# Mutating a minibinder against adenylate kinase

The starting design was a 63-residue, three-helix minibinder set against adenylate kinase from an unclassified Bacteroidota organism. Its first helix spanned two patches of the target, while the second and third each leaned on one of them.

Target sequence: MLNIIMFGPPGSGKGTQSKKITEQFGFKHLSTGDMLRFEMDQKTELGEKIRTGMDNGEYVSDKLAIQLIKKSIQKNRDKEGFVFDGFPRTKDQAKALDILLEEMHYDISILLALKVPESVLIKRLNERAKISGRGEDQGVEVIKKRLGIYNSKTKPVMDYYKAKNKLRLISGVGSVDDIFYHIHEEIVSLKIK

Starting binder: EEYEEVLLMFLFLLDQDLEEEEWEQLFELYERFEEEGTEEAFEEFREIAERLFRKYFMGEEPQ

Structure prediction before any mutation:
Amino acid sequence: MLNIIMFGPPGSGKGTQSKKITEQFGFKHLSTGDMLRFEMDQKTELGEKIRTGMDNGEYVSDKLAIQLIKKSIQKNRDKEGFVFDGFPRTKDQAKALDILLEEMHYDISILLALKVPESVLIKRLNERAKISGRGEDQGVEVIKKRLGIYNSKTKPVMDYYKAKNKLRLISGVGSVDDIFYHIHEEIVSLKIK
Amino acid sequence: EEYEEVLLMFLFLLDQDLEEEEWEQLFELYERFEEEGTEEAFEEFREIAERLFRKYFMGEEPQ
Repeated sequence: MLNIIMFGPPGSGKGTQSKKITEQFGFKHLSTGDMLRFEMDQKTELGEKIRTGMDNGEYVSDKLAIQLIKKSIQKNRDKEGFVFDGFPRTKDQAKALDILLEEMHYDISILLALKVPESVLIKRLNERAKISGRGEDQGVEVIKKRLGIYNSKTKPVMDYYKAKNKLRLISGVGSVDDIFYHIHEEIVSLKIK
Repeated sequence: EEYEEVLLMFLFLLDQDLEEEEWEQLFELYERFEEEGTEEAFEEFREIAERLFRKYFMGEEPQ
């Protein structure tokens, strides 16, 4: 079983690439946000607890996120692997994920991080945000703040996996298929081991 | 721990298509909290982050 973390800043195409991995390799996409929304939409006992907590200004605890991930892995043991999206976002979450997976006799195989030049991201995000009516310079400054904060706050997770030789940087420039070719080659390389 | 929860909401919001005024309010309060480091500045940042998180994650209107 291969377990992959997908990283990428806003506008990088991370979601599109995650979807292609699941389709091409028979992986299960693990999005804690989607799992939380599904539980709430289905009005499960857990979903009602989550909604009550959020109504009181609480976000999902790491313990709950780990519980959802464990449940999803147990239900999907027939899959070739997992693509983690939106978790981990902190170093503590990364450690908790590693502990969970080790307990289940798995590990994180690699963190794939999409690298896109800032100018390309700004262009992509500006085109998404054109409903604002703001001047171009103000839009650019907001986008630069988004990217700077994203990079600064996710760096500890990337450093954690880099120290374990589990970080790979993938160019996010080019067509969806060109980018996926490089991702595909990294995944095939892991399967040969 | 409470800061980590607000940080996770903030990271979620960075990938959403917020309105320009929402971006300005969110970043103004975030930057004030980062610069000042007071509990009052944190609570202001927390309130805007939670309100926007509910709007964009849950699809609910802010109060």

Helix 2 lay along the target helix bearing V142, K145, R146 and I149, and helix 3 covered target L36, M40, M54 and Y59. All structures and binding effects here were computed, not measured.

## Round 1: E5->D, F27->I, F57->I

Binder E5 rested on target Y59, F27 on target V142, K145, R146 and I149, and F57 on the target patch around L36 and M40. Together, the mutations increased predicted affinity, and this variant became the current lead.

D5 added target S61, I27 let go of target V142, and I57 kept only target L36. Smaller side chains may have let the binder settle differently, since the pose shifted, but no single mutation can be credited.

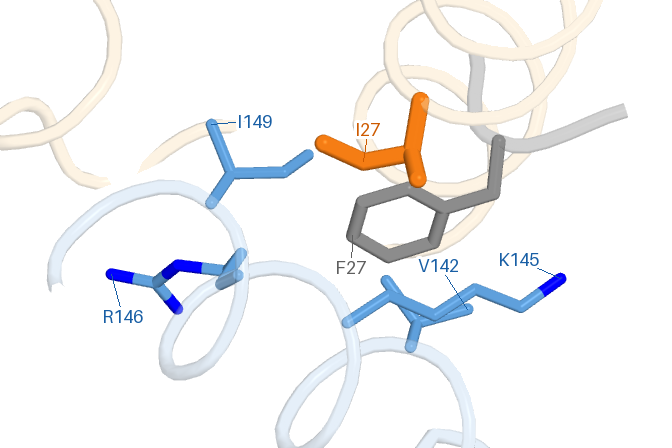
F27->I beside target V142, K145, R146 and I149, with the old side chain gray, the new one orange and target residues blue. Here and below, any dashes link polar atoms that lie close in one sampled model; some don't hold up in repeat predictions, and the text doesn't count them.

## Round 2: I27->R, E31->L

Binder I27 lay against target K145, R146 and I149, while E31 formed a salt bridge with that lysine. Predicted affinity fell sharply, and both mutations were dropped.

No reliable pose emerged. Adding a positive charge beside two basic target residues while removing an acid probably created repulsion.

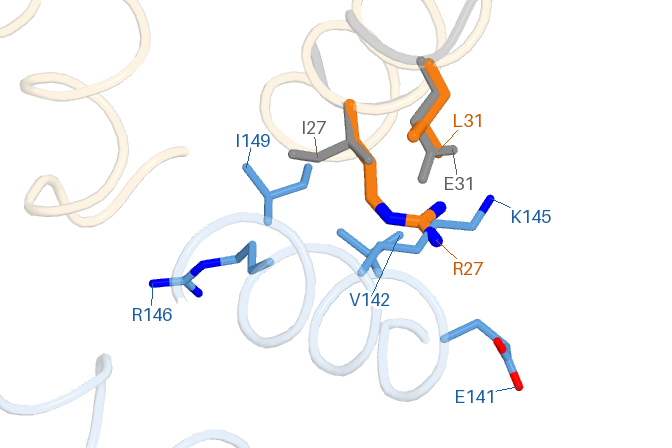
I27->R and E31->L, laid onto the earlier pose near target K145, R146 and I149.

## Round 3: Q16->Y, I27->Q, Y56->D

Binder Q16 hydrogen-bonded to target R37, which Y56 only grazed, and I27 sat by target K145, R146 and I149. This combination was expected to hurt badly and was discarded.

The binder could not be placed with confidence. As in round 2, a polar residue had replaced I27, suggesting a need for hydrophobicity, though neither round isolated it.

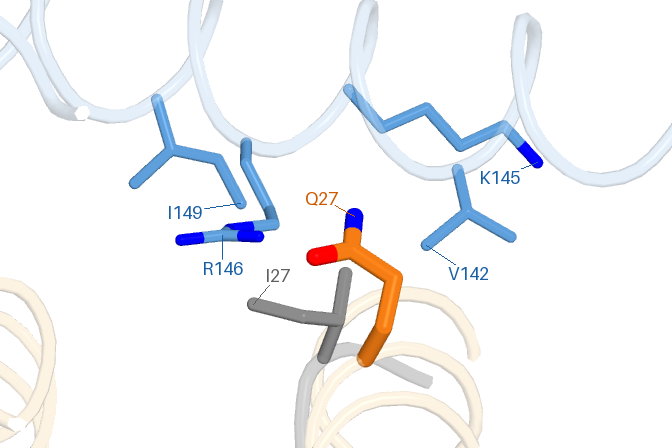
I27->Q with target V142, K145, R146 and I149.

## Round 4: W23->H

Binder W23 leaned on target R146. With histidine there, predicted affinity increased, and the mutation was kept.

H23 preserved the packing and added a hydrogen bond to the arginine, plausibly because its smaller ring offers an acceptor that tryptophan lacks. Binder L14 also gained contact with target I149 and Y150, so improved seating may have contributed.

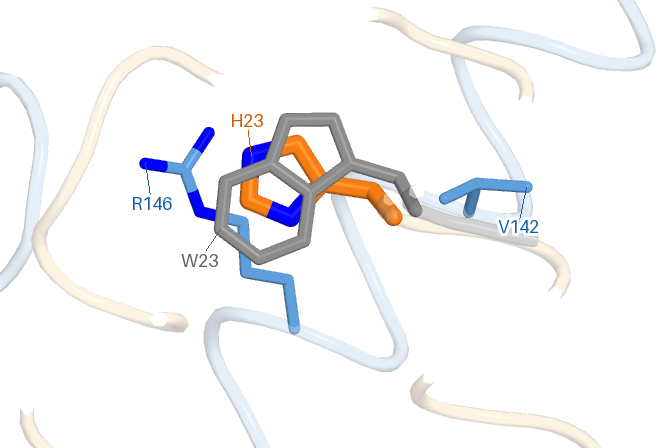
W23->H beside target V142 and R146.

## Round 5: L8->R, E31->Y, E50->Q

Binder L8 touched target S61, E31 paired with target K145, and E50 hydrogen-bonded to target Y59. A large decrease in predicted affinity left the current lead unchanged.

R8 formed a salt bridge with target D62, but Y31 lost the one to target K145, and Q50 turned to the backbone of target G57. The new ion pair apparently could not repay what was lost.

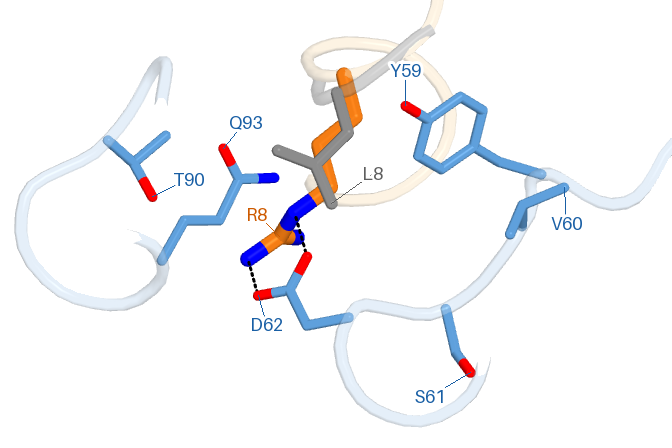
L8->R among target Y59, V60, S61 and D62.

## Round 6: L8->F, E20->L

Binder L8 still touched target S61, and E20 hydrogen-bonded to the backbone of target G139. The pair was expected to help and entered the current lead.

F8 reached target V60, A65 and F87 as well as S61, while L20 lay on target G139 and V142. Either or both may have helped by burying more nonpolar surface. The H23 hydrogen bond disappeared, so it seems not to have been essential.

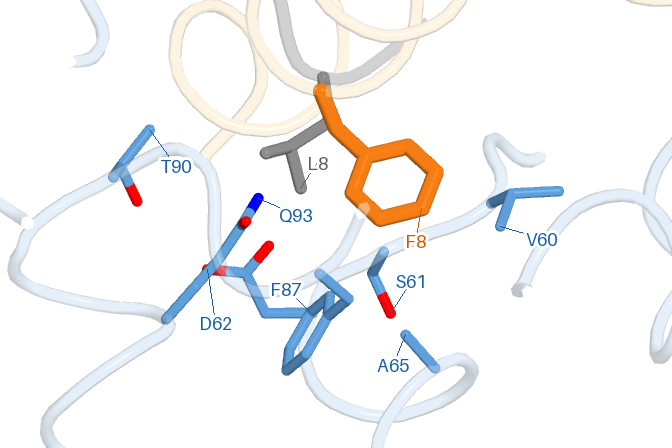
L8->F among target V60, S61, A65 and F87.

## Round 7: R46->A

Binder R46 lay against target Y59 and hydrogen-bonded to it. Predicted affinity hardly moved, and arginine stayed.

A46 made only glancing contact with the tyrosine. Either the original interaction was worth little, or gains elsewhere, including a salt bridge from binder E21 to target R134, offset its loss.

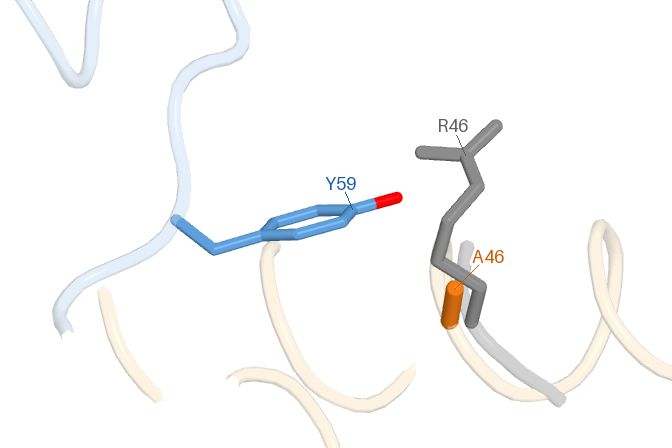
R46->A next to target Y59.

## Round 8: L7->E, Q16->A

Binder L7 skimmed target T90 and K153, while Q16 made a backbone hydrogen bond to target R146. The mutations were expected to make little difference and were not adopted.

A16 kept that bond, which needs no particular side chain. E7 paired with target K153, but binder Y30 lost its hydrogen bond to the same lysine, perhaps an even trade.

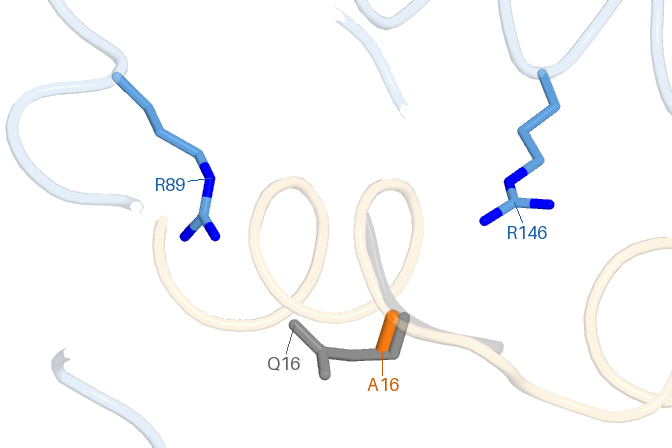
Q16->A with target R89 and R146.

## Round 9: F12->M, E50->V

Binder F12 contacted target G33 and R89, and E50 rested on target Y59. Predicted affinity was essentially unchanged, so the current lead stood.

M12 met target T32 and R89, and V50 stayed on the tyrosine. Both replacements seem to have supplied comparable packing.

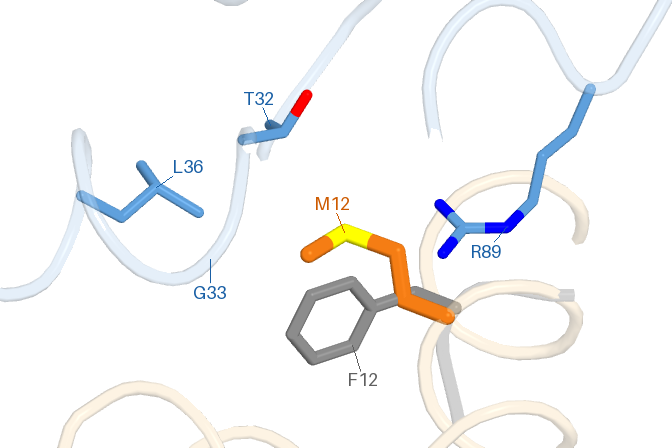
F12->M among target T32, G33, L36 and R89.

## Round 10: D5->S, D17->E

Binder D5 sat against target Y59 and S61, and loop residue D17 formed a salt bridge with target R128. Predicted affinity decreased steeply, and neither mutation was retained.

S5 lost target S61, while E17 kept the bridge. Binder L14 and D15 both came away from target Y150, hinting at a disturbed end of helix 1, but the contacts do not fully explain so large a drop.

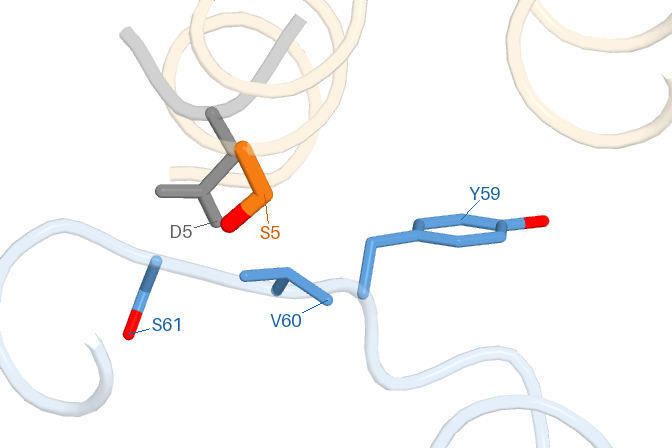
D5->S beside target Y59, V60 and S61.

## Round 11: L7->I, F8->Y, R46->I

Binder L7 was at the interface's fringe, F8 lay among target V60, A65 and F87, and R46 bonded to target Y59. These changes were expected to hurt and were set aside.

I7 remained peripheral, I46 had no consistent contact, and Y8 exchanged target V60 and F87 for Q93. Since removing R46 had been tolerated, a hydroxyl unsuited to the nonpolar patch is the likelier cause.

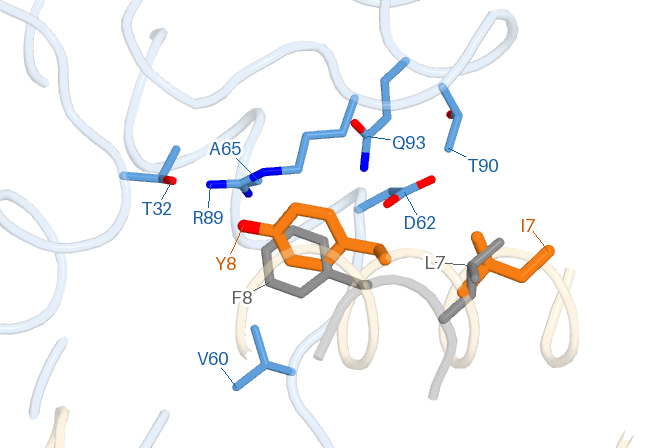
F8->Y and L7->I near target V60, A65, T90 and Q93.

## Round 12: F12->Q, L14->A, E50->D

Binder F12 touched target G33 and R89, L14 nestled against target R146, I149 and Y150, and E50 met target Y59. The variant lost a great deal of predicted affinity and went no further.

A14 kept only its backbone hydrogen bond, Q12 bonded to the backbone of target G86, and D50 left the tyrosine. Lost hydrophobic packing at positions 12 and 14 probably mattered.

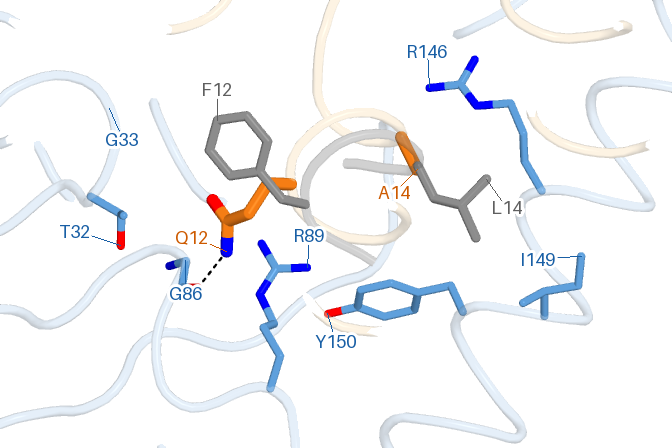
L14->A and F12->Q with target G86, R89, R146, I149 and Y150.

## Round 13: Q16->A

Binder Q16, held to target R146 through a backbone hydrogen bond, was now mutated alone. Predicted affinity stayed level, and glutamine remained.

A16 again preserved the bond. The side chain therefore appears dispensable, which also implies that L7->E was roughly neutral in round 8.

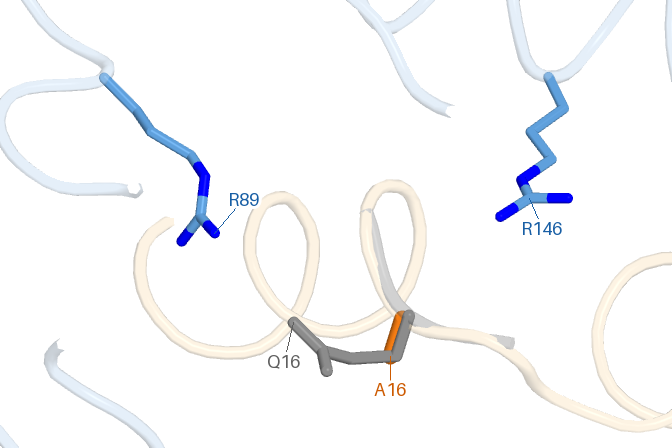
Q16->A near target R89 and R146.

## Round 14: H23->I, E24->D

Binder H23 rested on target R146, and E24 on target V142. A decrease in predicted affinity ruled the pair out.

Both contacts survived, and I23 also reached target V142, so local packing offers little explanation. Binder L14 stopped packing against target R146, and aspartate's weaker helix preference may also have played a part.

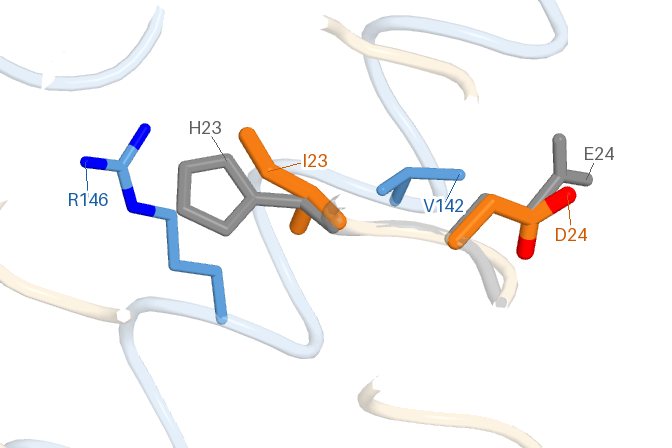
H23->I and E24->D beside target V142 and R146.

## Round 15: L7->N, F8->E

Binder L7 brushed target T90 and K153, while F8 covered target V60, S61, A65 and F87. Predicted affinity decreased, leaving the current lead in place.

N7 made little contact. E8 hydrogen-bonded to target Q93 but abandoned the nonpolar patch and approached the like charge of target D62, both probably costly.

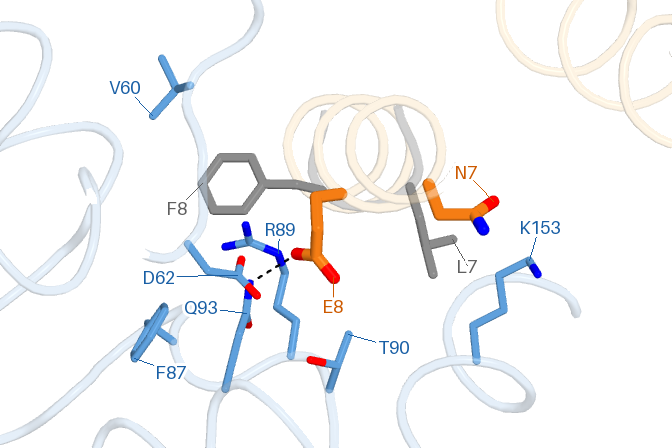
F8->E and L7->N near target V60, D62, F87, Q93 and K153.

## Round 16: L14->V, Q16->H, Y56->Q

Binder L14 contacted target R146, I149 and Y150, Q16 bonded to that arginine, and Y56 now lay against target R37 and hydrogen-bonded to it. The set was expected to hurt and was not carried forward.

H16 kept its backbone bond, Q56 held target R37 only by a backbone bond, and V14 no longer reached target I149 or Y150. Together with round 12, this suggests that position 14 needs leucine's reach, although it was never mutated alone.

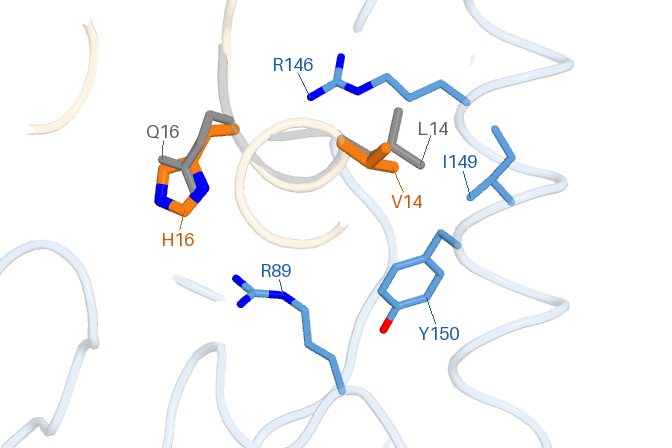
L14->V and Q16->H with target R89, R146, I149 and Y150.

## The final design and what the target favors

The best design came from round 6 and carried E5->D, L8->F, E20->L, W23->H, F27->I and F57->I. Its interface was confidently modelled, with predicted affinity far above that of the start.

Final binder: EEYEDVLFMFLFLLDQDLELEEHEQLIELYERFEEEGTEEAFEEFREIAERLFRKYIMGEEPQ

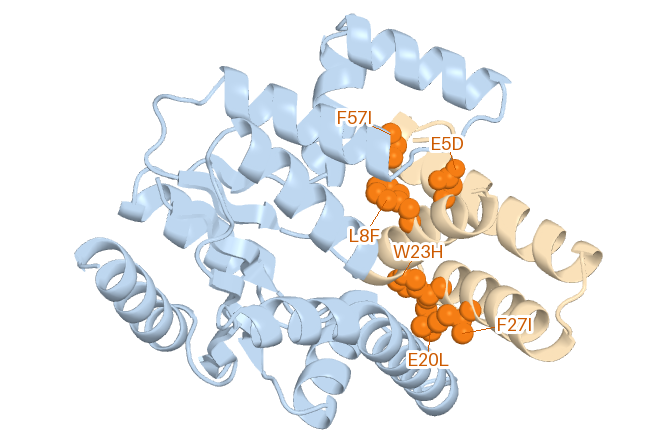
The final complex, with the target pale blue, the binder pale orange and side chains differing from the start as orange spheres.

The predictions favor hydrophobic binder anchors: phenylalanine at 8 against target V60, A65 and F87, leucine at 14 against target I149 and Y150, and isoleucine at 27 along target K145, R146 and I149. Histidine at 23, beside target R146, was the only gain isolated by a single mutation. Binder D5, L20 and I57 were favored within combinations.

Around these anchors, the modelled interface matches basic target residues with binder acids: D15 with K14 and R89, D17 with R128, and E31 with K145. Binder positions 7, 16 and 46 appear tolerant, as do 12 and 50 when packing survives. The predictions argue against polar or charged groups at 8 and 27, against shortening 14, and against assuming that a new salt bridge or hydrogen bond will repay the contacts it displaces.